# Substitutions in an antibody against a DUF302 protein

The target, a DUF302 domain-containing protein from Chloroflexota: MSDSTVELRTLLHLPVESALQQVRAALHAEGFIIVADVDVQALLRQQLATQFYPYWLLGVCDGDLMYRMLEVDPRLGLYLPHTVVVHDTGEGIEVHIQDPGIVLTPAAPPELVAAVEAARARFGRVIAALGAVPT

The starting antibody Fv: VH: EVQLVESGGGLVQPGGSLRLSCAASGYTFSYYLINWVRQAPGKGLEWMGWISTYDGDTIYADSVKGRFTFSLDTSKSTAYLQMNSLRAEDTAVYYCARNRPPIGKHYWGQGTLVTVSS VL: DIQMTQSPSSLSASVGDRVTITCKASQNVYSALAWYQQKPGKAPKALIYSASKLYSGVPYRFSGSGSGTDFTLTISSLQPEDFATYYCQQVFKEVYTFGQGTKVEIK

The site spans the target's helical Arg45 and Leu48, the loop from Ala49 to Pro54, the stretch from Asp88 to Ile93, and a patch around Leu14. Numbering is sequential along each chain, not an antibody scheme. All structures and effects on binding come from a predictive model, not from measurement.

## 1. Heavy-chain Phe29 to Met, Tyr31 to Ile, Leu33 to His, Arg100 to Lys

What happens when these change together? Phe29 touches target His13 to Pro15, Tyr31 and Leu33 meet target Gln51, and Arg100 forms a salt bridge with target Asp88.

Prediction: The mutant ranks far worse than the starting design. It has no reliable pose, and no single substitution can be blamed.

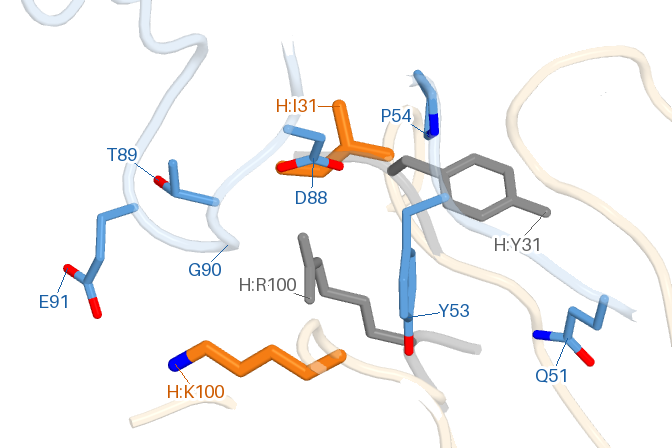
Heavy-chain Tyr31 to Ile and Arg100 to Lys near target Gln51, Tyr53 and Asp88, with old side chains gray, new ones orange and target residues blue. In every panel, a dashed line is a polar contact in that particular model; the text goes by what most predictions agree on, which may be fewer bonds.

## 2. Heavy-chain Arg100 to Ile, Pro102 to Tyr; light-chain Lys93 to Asn

How does altering both CDR3 loops fare? Arg100 pairs with target Asp88, Pro102 rests against target Phe52 and Tyr53, and Lys93 hydrogen-bonds to the backbone of target Leu48.

Prediction: The calculation strongly disfavors this mutant and leaves its placement uncertain. Losing the salt bridge may contribute.

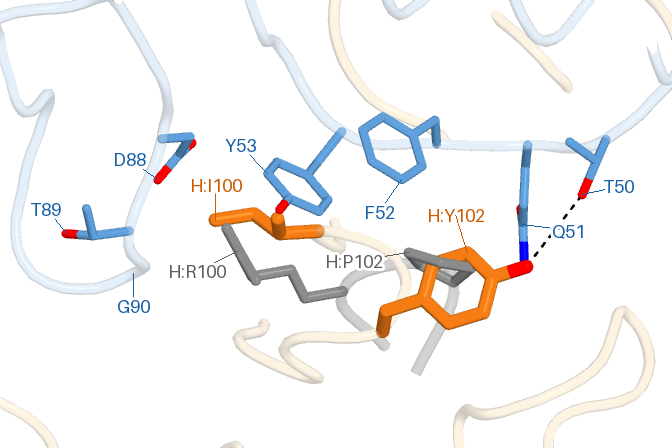
Heavy-chain Arg100 to Ile and Pro102 to Tyr near target Phe52, Tyr53 and Asp88.

## 3. Heavy-chain Phe29 to Ser, Tyr31 to Val, Tyr54 to Ile, Pro101 to Val

What if three aromatics and a proline go? Phe29 covers the target's Leu14 patch, both tyrosines touch target Pro54, and Pro101 meets target Gln51.

Prediction: The mutant ranks worse. Ser29 and Val31 make no lasting contact, which probably outweighs new backbone hydrogen bonds from heavy-chain Val101 and Tyr32 to target Tyr53 and Phe52.

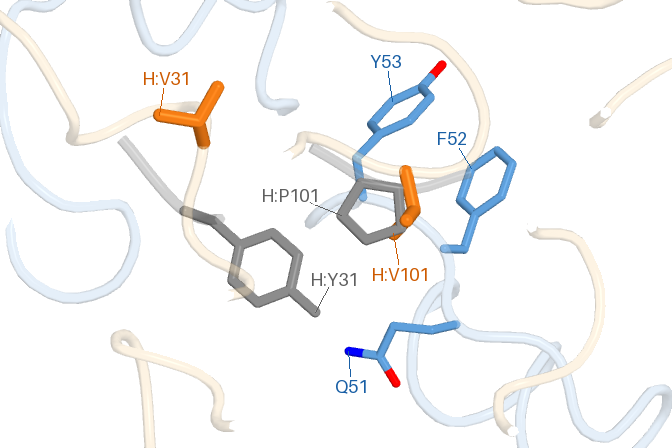
Heavy-chain Tyr31 to Val and Pro101 to Val near target Gln51 to Tyr53, with the old binder overlaid on the new pose.

## 4. Heavy-chain Phe29 to Leu

Does the ring lying against target His13, Leu14 and Pro15 matter?

Prediction: The mutant ranks level with the starting design and is not kept. Leucine still touches target Leu14 and Pro15, suggesting that a smaller hydrophobic group suffices.

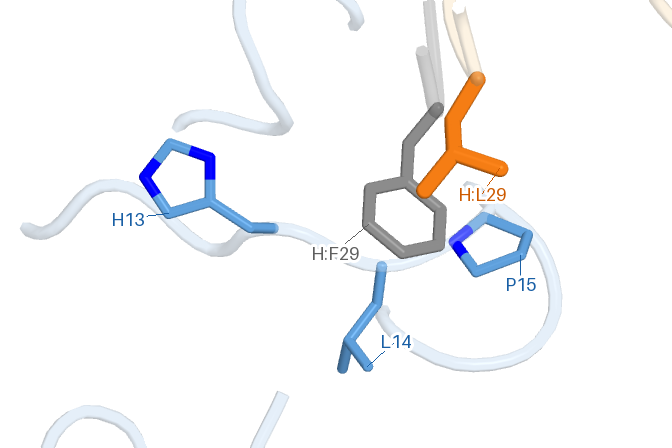
Heavy-chain Phe29 to Leu near target His13, Leu14 and Pro15.

## 5. Heavy-chain Pro101 to Ile

What does a branched side chain do where proline meets target Gln51?

Prediction: It is predicted to diminish binding, and no dependable pose emerges. Proline restricts the backbone and may hold CDR-H3 in shape, which would also fit mutant 3.

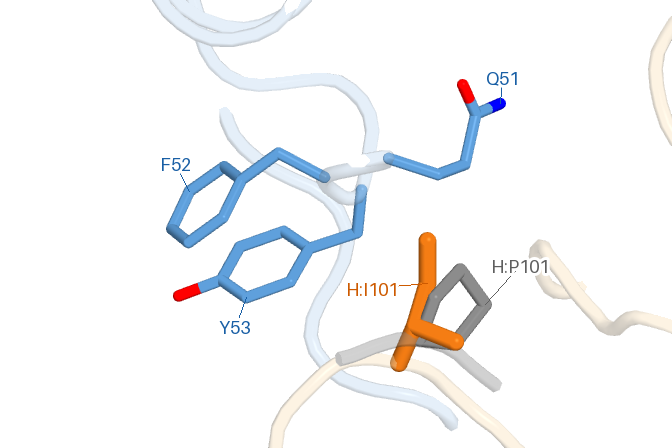
Heavy-chain Pro101 to Ile near target Gln51, Phe52 and Tyr53.

## 6. Heavy-chain Arg100 to Met

Arginine engages both the charge and the backbone of target Asp88 while lying along target Tyr53, Thr89 and Gly90. How does a long, neutral side chain compare?

Prediction: Methionine comes out far behind in the prediction, without a trustworthy pose. Charge probably matters, though mutant 1 retains it with lysine, amid other substitutions, and also ranks far worse. Arginine's reach and hydrogen bonding may count too.

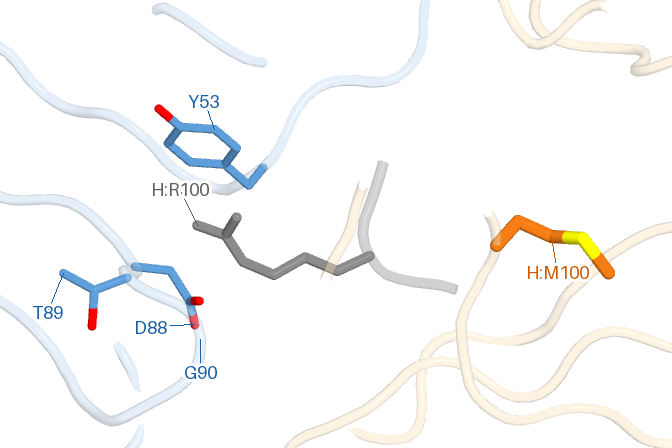
Heavy-chain Arg100 to Met, overlaid on the earlier pose, near target Tyr53 and Asp88.

## 7. Heavy-chain Asp57 to Glu, Ile103 to Ser, Gly104 to Ser; light-chain Ser52 to Asn

Only Asp57 has a steady contact here, a salt bridge with target Arg45. What follows from changing all four?

Prediction: The ranking hardly moves, so the starting design remains the current lead. Glutamate preserves the bridge, and the others stay out of contact.

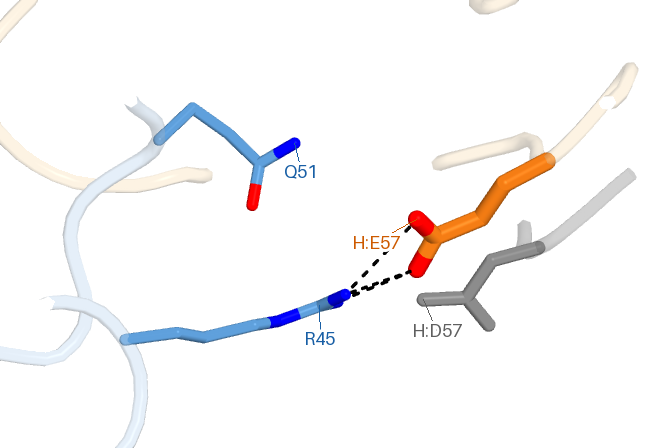
Heavy-chain Asp57 to Glu near target Arg45 and Gln51.

## 8. Heavy-chain Trp50 to Asn

What if a small amide replaces the bulky ring against target Gln51?

Prediction: The calculation favors this mutant, which becomes the current lead. Asn50 hydrogen-bonds to target Gln51, whose own amide probably suits a polar partner better than a ring.

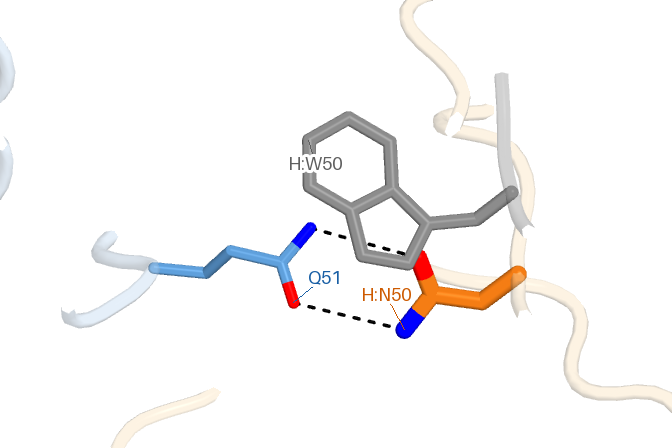
Heavy-chain Trp50 to Asn near target Gln51.

## 9. Heavy-chain Asp57 to Glu

With heavy-chain Asn50 in place, does lengthening the acid paired with target Arg45 make a difference?

Prediction: Modelled binding is about the same, and the substitution is not kept. Either acid forms the salt bridge, so length seems unimportant.

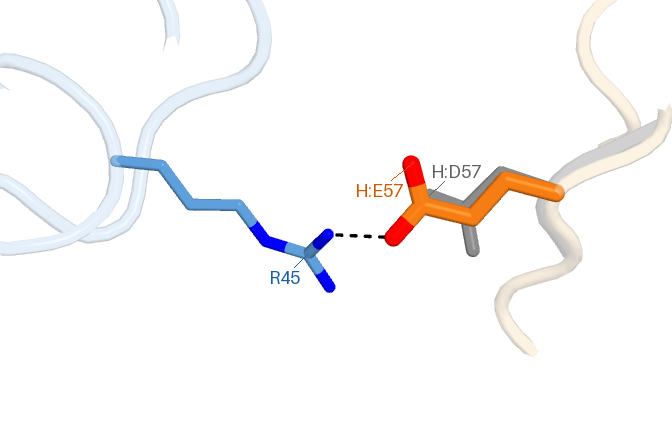
Heavy-chain Asp57 to Glu near target Arg45.

## 10. Heavy-chain Ser30 to Tyr, Asp57 to Glu; light-chain Val95 to Ile, Tyr96 to Asn

Ser30 hydrogen-bonds to the target backbone at Gly90 and Gly92, Asp57 pairs with target Arg45, Tyr96 grazes target Gln51, and Val95 has no regular partner. How does this combination fare?

Prediction: It is predicted to boost binding, and all four substitutions enter the current lead. Tyr30 spreads over target Asp88 and Gly90 to Ile93, where glycines plausibly leave room for a ring. Glu57 keeps the bridge, while neither light-chain position holds a contact.

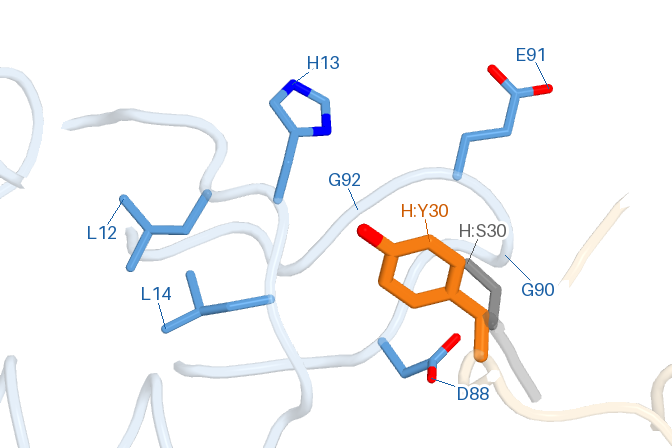
Heavy-chain Ser30 to Tyr near target Asp88 and Gly90 to Gly92.

## 11. Heavy-chain Tyr30 to Ser

What happens when only the ring covering the target's Gly90 loop reverts?

Prediction: The mutant ranks worse, so Tyr30 stays. Serine regains its hydrogen bonds, but broad packing appears to be worth more. This supports a role for Tyr30 in mutant 10's gain.

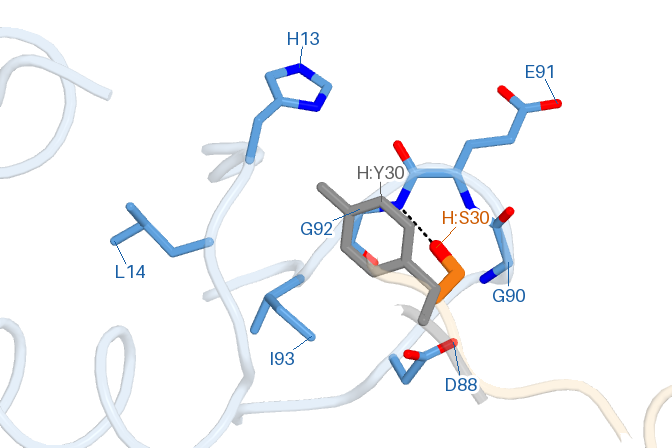
Heavy-chain Tyr30 to Ser near target Asp88 and Gly90 to Ile93.

## 12. Heavy-chain Tyr54 to Asn; light-chain Ser31 to Lys, Tyr55 to Gln

Tyr54 leans on target Val16 and Pro54 and hydrogen-bonds to target Glu17, while the light-chain pair lacks steady contacts. What does replacing them do?

Prediction: The set is predicted to stabilize the complex and joins the current lead. Asn54 only brushes target Pro54. Heavy-chain Tyr31 gains a hydrogen bond to the backbone of target Phe52 and packing against target Asp88, while heavy-chain Arg100 leaves target Gly90. Better seating of Tyr31 may explain the gain, but no substitution can be singled out.

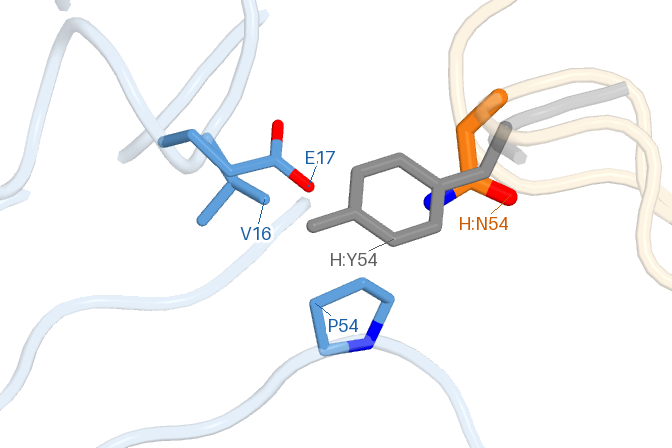
Heavy-chain Tyr54 to Asn near target Val16, Glu17 and Pro54.

## 13. Heavy-chain Tyr31 to Arg

Tyr31 touches target Phe52 to Pro54 as well as Asp88. How does a positive charge fare beside that acid?

Prediction: The mutant ranks far worse. Arg31 forms a salt bridge with target Asp88 but abandons the Phe52 loop, and heavy-chain Tyr30 shifts from the target's Gly90 loop toward Leu14 and Pro15. The new bridge apparently cannot repay disrupting both aromatic contacts.

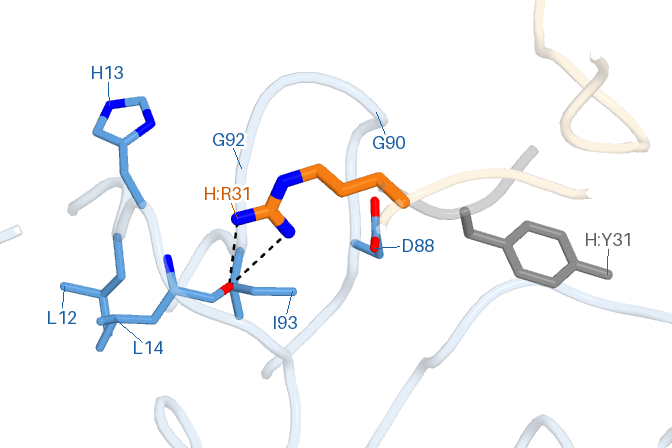
Heavy-chain Tyr31 to Arg near target Leu14, Asp88 and Gly90.

## 14. Heavy-chain Tyr30 to Gly, Asn50 to Trp; light-chain Gln55 to Asp

Tyr30 covers the target's Gly90 loop, Asn50 hydrogen-bonds to target Gln51, and Gln55 has no consistent contact. What is the combined effect?

Prediction: The calculation disfavors the mutant. Gly30 and Trp50 merely skim the target, and heavy-chain Tyr31 trades target Phe52 for a hydrogen bond to target Gln41. The result agrees with mutants 8 and 11, though individual shares are unknown.

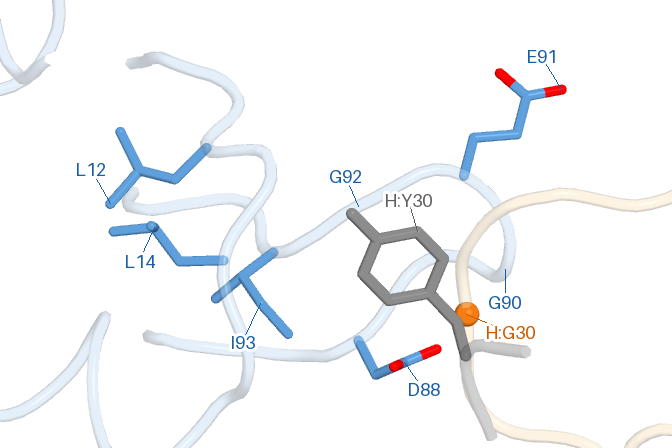
Heavy-chain Tyr30 to Gly near target Asp88 and Gly90 to Ile93.

## Which design ranks best, and what does the target want?

Mutant 12 is the overall best, ranking far better than the start, with a confidently predicted interface. It carries heavy-chain Tyr30, Asn50, Asn54 and Glu57, and light-chain Lys31, Gln55, Ile95 and Asn96.

Its sequence: VH: EVQLVESGGGLVQPGGSLRLSCAASGYTFYYYLINWVRQAPGKGLEWMGNISTNDGETIYADSVKGRFTFSLDTSKSTAYLQMNSLRAEDTAVYYCARNRPPIGKHYWGQGTLVTVSS VL: DIQMTQSPSSLSASVGDRVTITCKASQNVYKALAWYQQKPGKAPKALIYSASKLQSGVPYRFSGSGSGTDFTLTISSLQPEDFATYYCQQVFKEINTFGQGTKVEIK

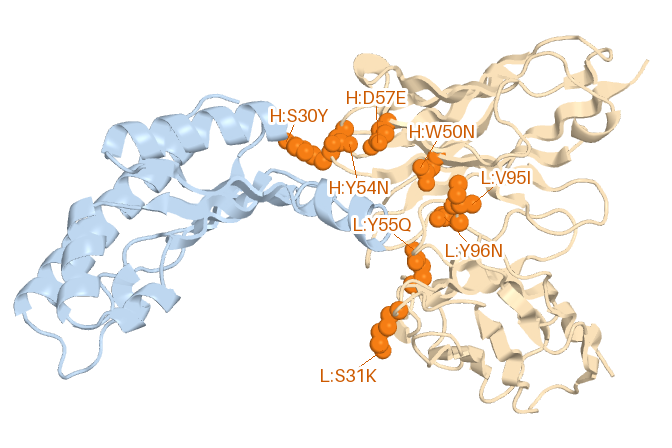
The final complex, with the target pale blue, the binder pale orange and side chains that differ from the start as orange spheres.

On the heavy chain, the predictions favor Arg100 against target Asp88, Tyr30 over the target's Gly90 loop, Tyr31 along target Phe52 to Pro54, and a small amide at position 50 facing target Gln51. They also favor keeping heavy-chain Pro101, and accept either acid at position 57 and either phenylalanine or leucine at 29. Light-chain Phe92 to Glu94 hold target Leu48 to Thr50 through packing and backbone hydrogen bonds, although none is tested alone.

The predictions argue against replacing heavy-chain Arg100, shrinking Tyr30, restoring tryptophan at position 50, or giving up Tyr31's ring for an extra salt bridge.